Engineer: This site on a CIA30 family protein from Pseudomonadota mixes exposed aromatic rings with arginines and histidines. How does a nanobody cover the greasy parts without leaving polar groups stranded?

The target: MQAEVSTENNGGFVQMALDLADGEALDASSYAGLEIEVFGNGERYNAHLRTTDTRLPWQAYRASFSAEPQWRRLLLPFSDFAPHRIDQPLRRDRLRRLGLVAIGRPFTAELCVARVALYRGDD

The starting nanobody: QVQLVESGGGLVQAGDSLRLSCAASGRYFEDLNLGWFRQAPGKERERVASINSIGGSTDYADSVKGRFTISRDNAKRTLYLQMNTLKPEDTAVYYCAANYPFAPLYWGQGTQVTVSS

Backbone model:
Amino acid sequence: MQAEVSTENNGGFVQMALDLADGEALDASSYAGLEIEVFGNGERYNAHLRTTDTRLPWQAYRASFSAEPQWRRLLLPFSDFAPHRIDQPLRRDRLRRLGLVAIGRPFTAELCVARVALYRGDD
Amino acid sequence: QVQLVESGGGLVQAGDSLRLSCAASGRYFEDLNLGWFRQAPGKERERVASINSIGGSTDYADSVKGRFTISRDNAKRTLYLQMNTLKPEDTAVYYCAANYPFAPLYWGQGTQVTVSS
Repeated sequence: MQAEVSTENNGGFVQMALDLADGEALDASSYAGLEIEVFGNGERYNAHLRTTDTRLPWQAYRASFSAEPQWRRLLLPFSDFAPHRIDQPLRRDRLRRLGLVAIGRPFTAELCVARVALYRGDD
Repeated sequence: QVQLVESGGGLVQAGDSLRLSCAASGRYFEDLNLGWFRQAPGKERERVASINSIGGSTDYADSVKGRFTISRDNAKRTLYLQMNTLKPEDTAVYYCAANYPFAPLYWGQGTQVTVSS
């Protein structure tokens, strides 16, 4: 499954966001995680997942990755996404949004994303 | 809900230094990305410096590199901008800005900095 990627200019901090749901929540309960294809600058980035449970602006489920200066396919298992400022464990049946944000130097980050997809684990 | 209040602006001469402060209220100051912006009369608001919530990395506009230093004190819930070697072209209203990642920005009221020759 693939989704459209969008970019937000949020006060000069470099970040990208992708709506995962078309008007409501995306049910990814049968999937193991996110597959992303990225080209970066060798820096580290956080992936933020937001769900219908993340109602407040400081809440997210977070995983990190490195974006090498060449195209790479990365797997981000849902089990790597840790709750941030939220007590509810990640529920995969209600995804809303994926955000990518630089951990280190937010105005010098360079990140290109070709694809975002869900991947399945073994049965 | 974050409220931001700037202080420390004023009238100074070229070559002088000023230190701006921004006091923040609200939850989880340590999670905020923080920045300083400025707007001169008749110009668009421009980024001056930023400091992220993770790792404390900083970034500066080319026009202020080597002269300005951004810092944050999470215990005091305060953002700072040390402005050295001020020039007349630094004259502007300076704004503190903050956001949680992927959230809309919160803005302060601004503080005037005027640098005379």

Analyst: Every structure and binding outcome here is computed, not measured. Numbering is sequential along each chain, not an antibody scheme. Each step mutates the template, the best binder so far.

Engineer: Any binding benefit from tyrosine in place of Phe102, in CDR3?

Analyst: None, it's a predicted liability. The ring still lies against the target's His48, Gly99 and Val101, and gains hydrogen bonds to the backbone of Gly99 and Leu100. These may not repay the cost of stripping water from a hydroxyl.

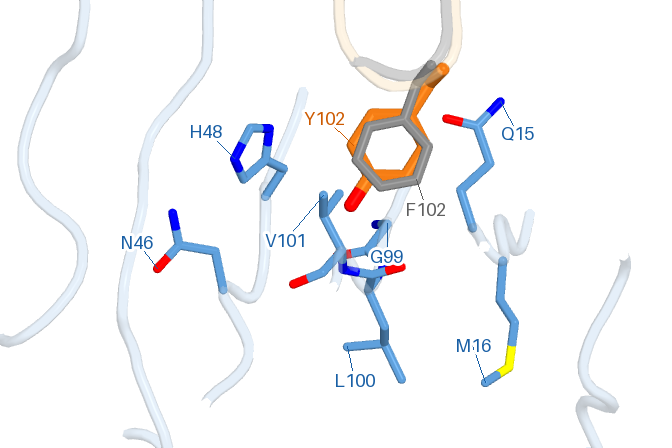
Tyrosine in place of Phe102 near target His48 and Gly99, with the old side chain gray, the new orange and target residues blue. Dashes in these pictures mark polar contacts in a single prediction; some don't hold up in repeat predictions, and the text doesn't count them.

Engineer: Predict the consequence of serine in place of Asn52 and leucine in place of Pro101.

Analyst: Probably stronger engagement. In CDR2, serine gives up hydrogen bonds to the target's Ile103 and Gly104 backbone but stays against Pro106. In CDR3, leucine extends proline's contact with target His48 to Ala60. The pose shifts, bringing binder Asn33 and Phe37 onto target Phe107. Better nonpolar packing may explain it, though neither mutation can be credited alone. Both enter the template.

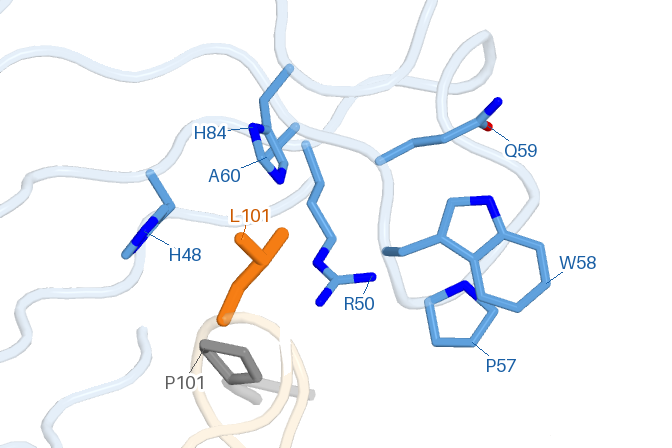
Leucine in place of Pro101, near target His48 and Ala60.

Engineer: How does arginine in place of Asn99 alter the interaction?

Analyst: It is predicted to be enhanced. This CDR3 position trades a hydrogen bond with target Gln15 for one with the Pro106 backbone, and packs against Phe107. Arginine's length and flat, charged tip plausibly suit that aromatic loop. It is carried forward.

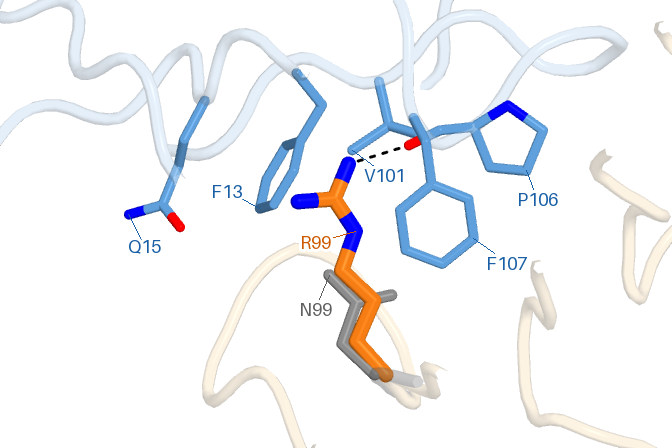
Arginine in place of Asn99, among target Gln15, Pro106 and Phe107.

Engineer: Any benefit from phenylalanine in place of Tyr28 with tyrosine in place of Gly35, both in CDR1?

Analyst: None, the predicted loss is large. Ring 28 still meets target Trp58 and Arg85. Where glycine only grazed target Phe107, tyrosine reaches Asn10, Gly11 and Phe13. The pose shifts and binder Asn33 leaves Pro106 and Phe107, suggesting that the added bulk displaces the binder.

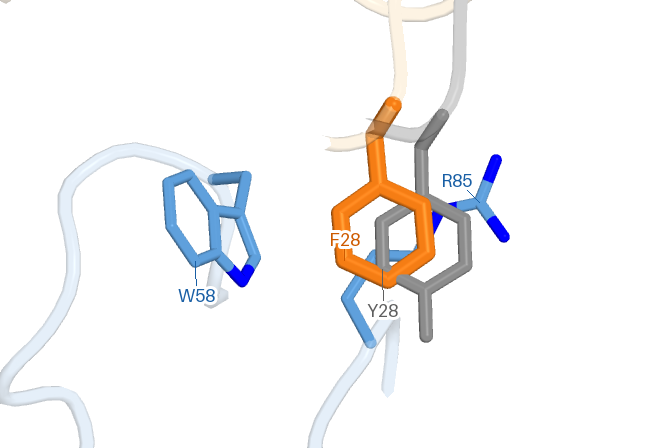
Phenylalanine in place of Tyr28, beside target Trp58 and Arg85.

Engineer: What should aspartate in place of Ser57 do to engagement?

Analyst: Probably nothing. Both residues rest against target Gly104 from CDR2, and the new charge finds no partner. The template keeps serine.

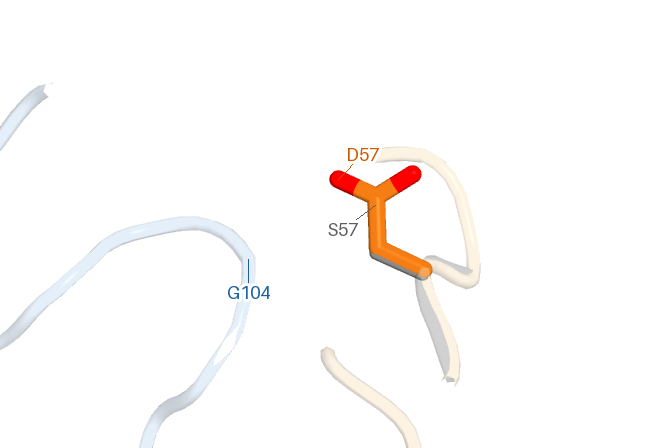
Aspartate in place of Ser57, beside target Gly104.

Engineer: State how isoleucine in place of Asn33 alters the interaction.

Analyst: It is greatly diminished in the prediction. Isoleucine keeps this CDR1 position's contacts with target Pro106 and Phe107, but binder Phe37 and Arg99 both lose Phe107, and Arg99 loses its backbone hydrogen bond. The branched side chain may crowd its neighbours out.

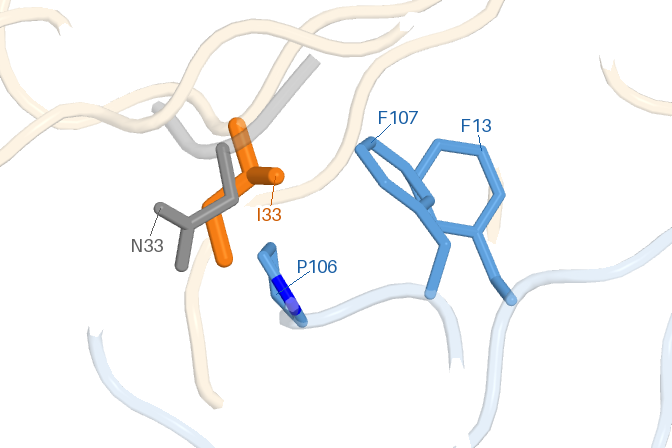
Isoleucine in place of Asn33, near target Pro106 and Phe107.

Engineer: Any benefit from tyrosine in place of Gly35 alone?

Analyst: None, it's a severe predicted liability. Tyrosine again hydrogen-bonds to the target's Asn10 backbone and touches Gly11 and Phe13, while the shifted pose takes binder Asn33 off Pro106 and Phe107. This mutation is enough for a large loss, apparently because the pose needs the space glycine leaves.

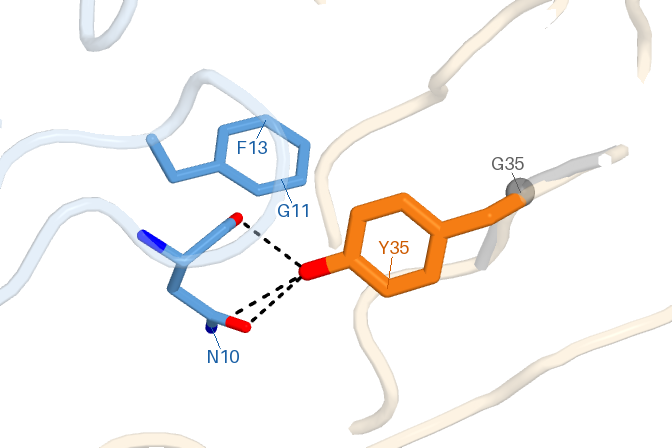
Tyrosine in place of Gly35 near target Asn10, Gly11 and Phe13, with the old binder laid onto the new pose.

Engineer: Predict the consequence of phenylalanine in place of Tyr28 and glutamine in place of Glu30.

Analyst: Probably no change in engagement. The ring retains target Trp58 and Arg85, while glutamine forfeits the salt bridge to Arg85. Hydroxyl and bridge both look dispensable, perhaps because binder Asp31 also pairs with that arginine. Neither mutation is kept.

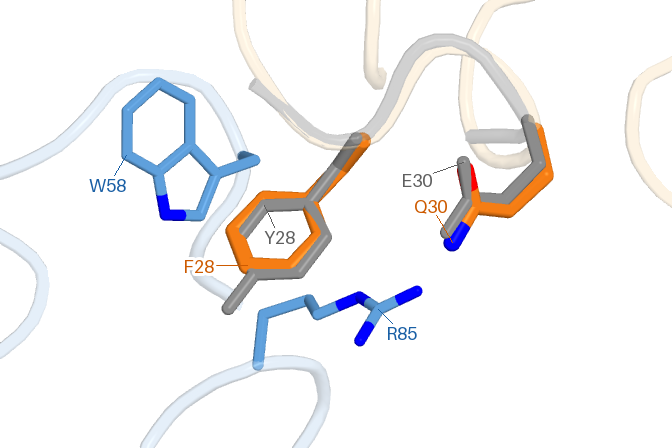
Phenylalanine in place of Tyr28 and glutamine in place of Glu30, by target Trp58 and Arg85.

Engineer: How does glutamate in place of Asp59, in CDR2, alter the interaction?

Analyst: It leaves predicted binding about the same. Aspartate simply lies against target Arg105, whereas the longer glutamate adds a salt bridge to it and a hydrogen bond to Thr108. Competition from water may cancel those gains. Aspartate stays.

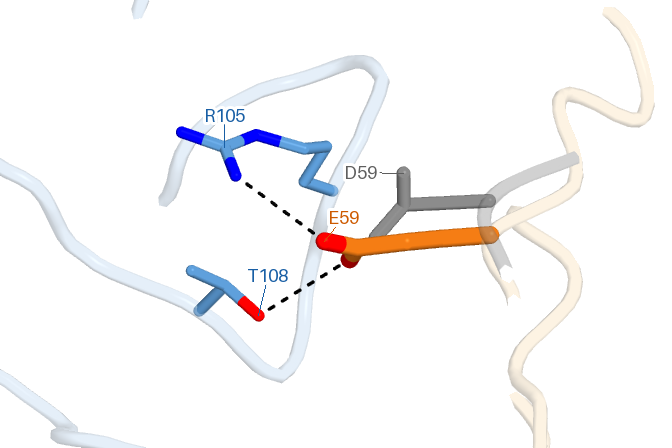
Glutamate in place of Asp59, with target Arg105 and Thr108.

Engineer: Any benefit from glycine in place of Tyr28 with phenylalanine in place of Tyr100?

Analyst: None, binding is predicted to weaken. Ring 100, in CDR3, still covers target Pro57 and Trp58, but glycine abandons Arg85 and hardly reaches Trp58. The missing ring at 28 is the likelier cause, though the pair isn't separated.

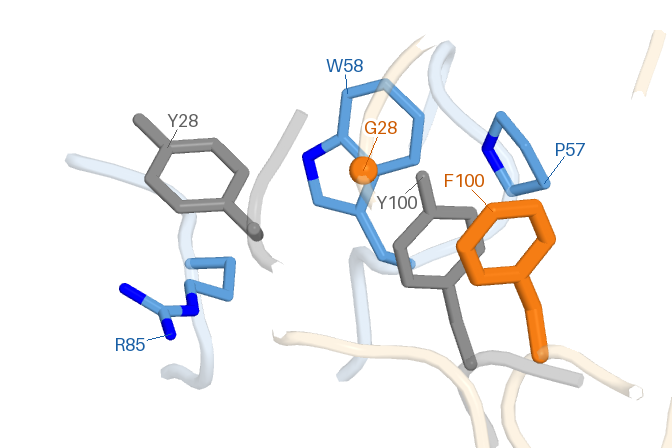
Glycine in place of Tyr28 and phenylalanine in place of Tyr100, around target Pro57, Trp58 and Arg85.

Engineer: What follows from glutamate in place of Leu101 and isoleucine in place of Phe102?

Analyst: Probably weaker engagement. Glutamate hydrogen-bonds to target Asn46 and His48 and pairs with Arg62, but loses Ala60. Isoleucine keeps target His48, Arg50 and Gly99 while dropping Ala17, Arg97 and Leu98. The lost packing may outweigh the polar gains, and either mutation could be responsible.

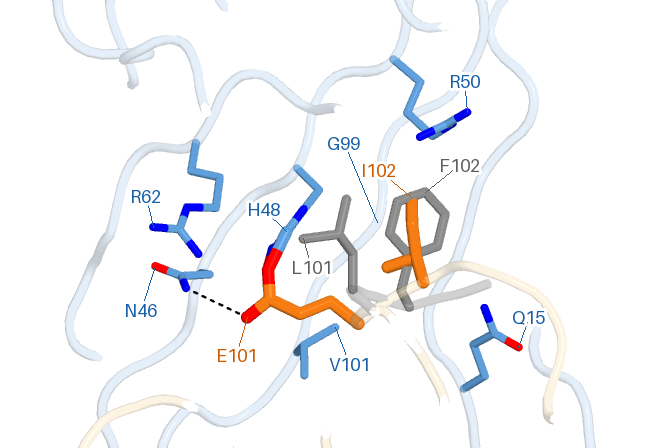
Glutamate in place of Leu101 and isoleucine in place of Phe102, near target His48, Arg50 and Arg62.

Engineer: State how glutamate in place of Phe102 alters the interaction.

Analyst: The modelled interaction is enhanced. Where the ring merely packed against target His48 and Arg50, glutamate hydrogen-bonds to the first and forms a salt bridge with the second. It touches fewer residues, but seems to match their chemistry better. It joins the template.

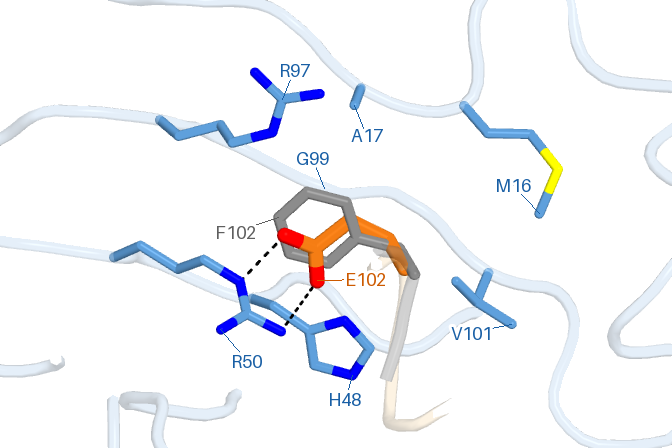
Glutamate in place of Phe102, with target His48, Arg50 and Gly99.

Engineer: Any benefit from glutamate in place of Asp31 with proline in place of Ala103?

Analyst: None, the pair is a major predicted liability. Glutamate keeps the salt bridge to target Arg85 and adds His84 and Trp58. Proline meets target Gln15, where alanine skimmed Arg50 and Pro57. Meanwhile binder Glu102 loses its hydrogen bond to His48. Proline may distort CDR3, but it isn't tested alone.

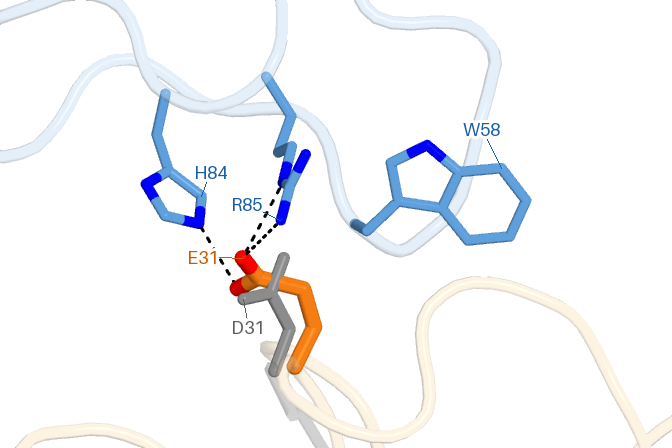
Glutamate in place of Asp31, beside target Trp58, His84 and Arg85.

Engineer: Predict the consequence of lysine in place of Arg99 and isoleucine in place of Glu102.

Analyst: Probably much weaker engagement. Lysine retains target Phe107 and hydrogen-bonds to the Pro106 backbone. Isoleucine touches target Arg97 and Gly99 but cannot replace glutamate's bonds to His48 and Arg50. That loss is the likelier explanation, without clearing lysine.

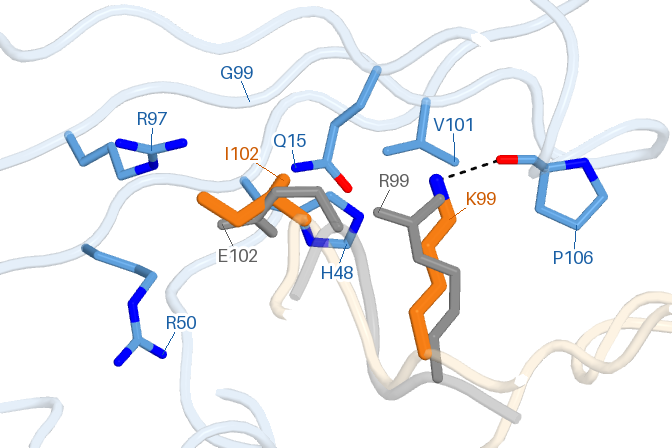
Lysine in place of Arg99 and isoleucine in place of Glu102, near target His48, Arg50 and Pro106.

Engineer: How do glutamates in place of Ser52 and Asp59 alter the interaction?

Analyst: It is predicted to be diminished. Residue 52 leaves target Pro106 for a hydrogen bond to the Gly104 backbone, and binder Ser57 loses Gly104. Glu59 touches target Arg105, now without a salt bridge. Since Glu59 alone was neutral on an earlier template, suspicion falls on the larger, charged residue at 52.

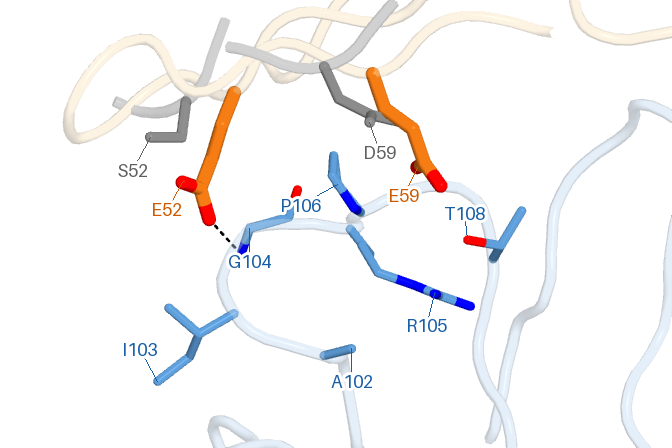
Glutamates in place of Ser52 and Asp59, along target Gly104, Arg105 and Pro106.

Engineer: Any benefit from alanine in place of Asp31 with tyrosine in place of Leu101?

Analyst: None. The prediction is far worse and yields no reliable pose, so the new contacts are unknown. Alanine cannot form aspartate's salt bridge to target Arg85, and tyrosine may not fit leucine's place among His48, Trp58 and Ala60.

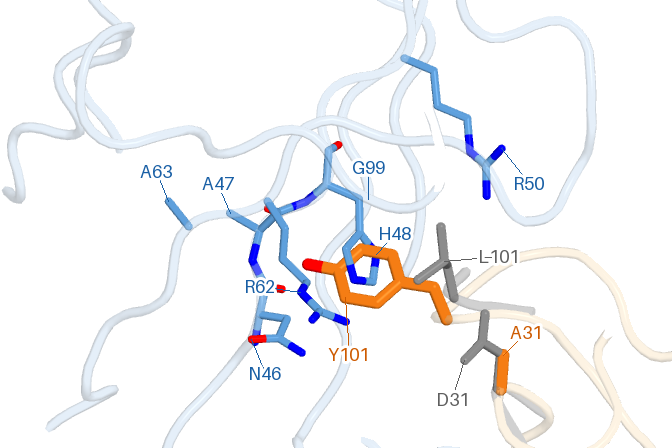
Tyrosine in place of Leu101 and alanine in place of Asp31, laid onto the earlier design's pose, with target His48, Arg50 and Arg62.

Engineer: What should isoleucine in place of Ala98 do to engagement?

Analyst: Probably weaken it. Alanine grazes target Phe107, while isoleucine makes no consistent target contact. Binder Arg99 loses Phe107, and Leu101 loses Trp58 and Ala60, so bulk at the base of CDR3 may misplace the loop.

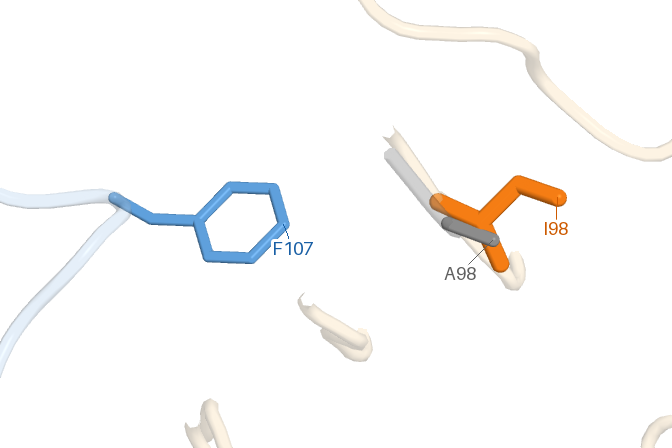
Isoleucine in place of Ala98, near target Phe107.

Engineer: State how arginine in place of Leu34 and valine in place of Ser57 alter the interaction.

Analyst: It is diminished in the model. Position 34 still only brushes target Phe107, and 57 still rests on Gly104, so their contacts explain little. Binder Leu101 loses target Trp58. Residue 34 usually faces a nanobody's core, where arginine could be disruptive.

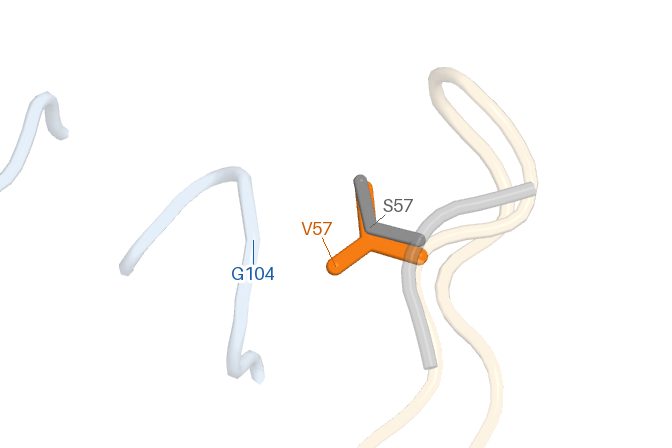
Valine in place of Ser57, beside target Gly104.

Engineer: Which design is best overall?

Analyst: The one with Ser52, Arg99, Leu101 and Glu102. It is predicted to bind far better than the start, with a confidently modelled interface.

Its sequence: QVQLVESGGGLVQAGDSLRLSCAASGRYFEDLNLGWFRQAPGKERERVASISSIGGSTDYADSVKGRFTISRDNAKRTLYLQMNTLKPEDTAVYYCAARYLEAPLYWGQGTQVTVSS

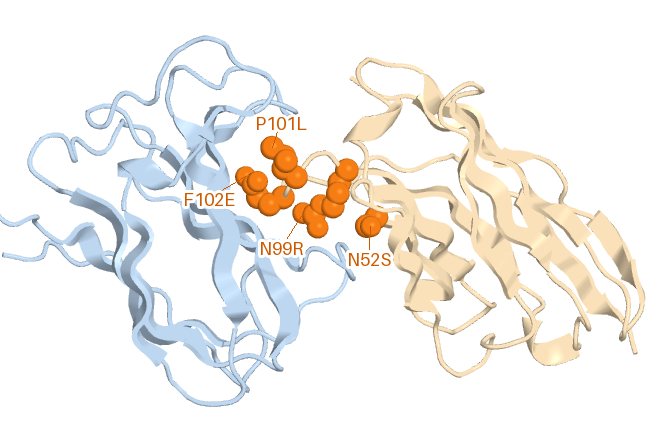
The final complex, target pale blue and binder pale orange, with side chains that differ from the start as orange spheres.

Engineer: So what does this target want from a binder?

Analyst: The predictions favor an acid at binder position 102, facing target His48 and Arg50, and arginine at 99, joining binder Asn33 and Phe37 around target Phe107. Leucine at 101 and serine at 52 are favored as a pair. Around target Trp58 and Arg85, the best design keeps rings at 28 and 100 and aspartate at 31, though their individual worth is unresolved. Positions 30, 57 and 59 appear to tolerate the polar swaps tried.

The predictions argue against bulk at 35 and 98, isoleucine at 33 and, less certainly, arginine at 34, glutamate at 52 and proline at 103. Extra contacts appear to be a poor trade when they disturb the binder's hold on the target's Phe107 loop or its His48 and Arg50 patch.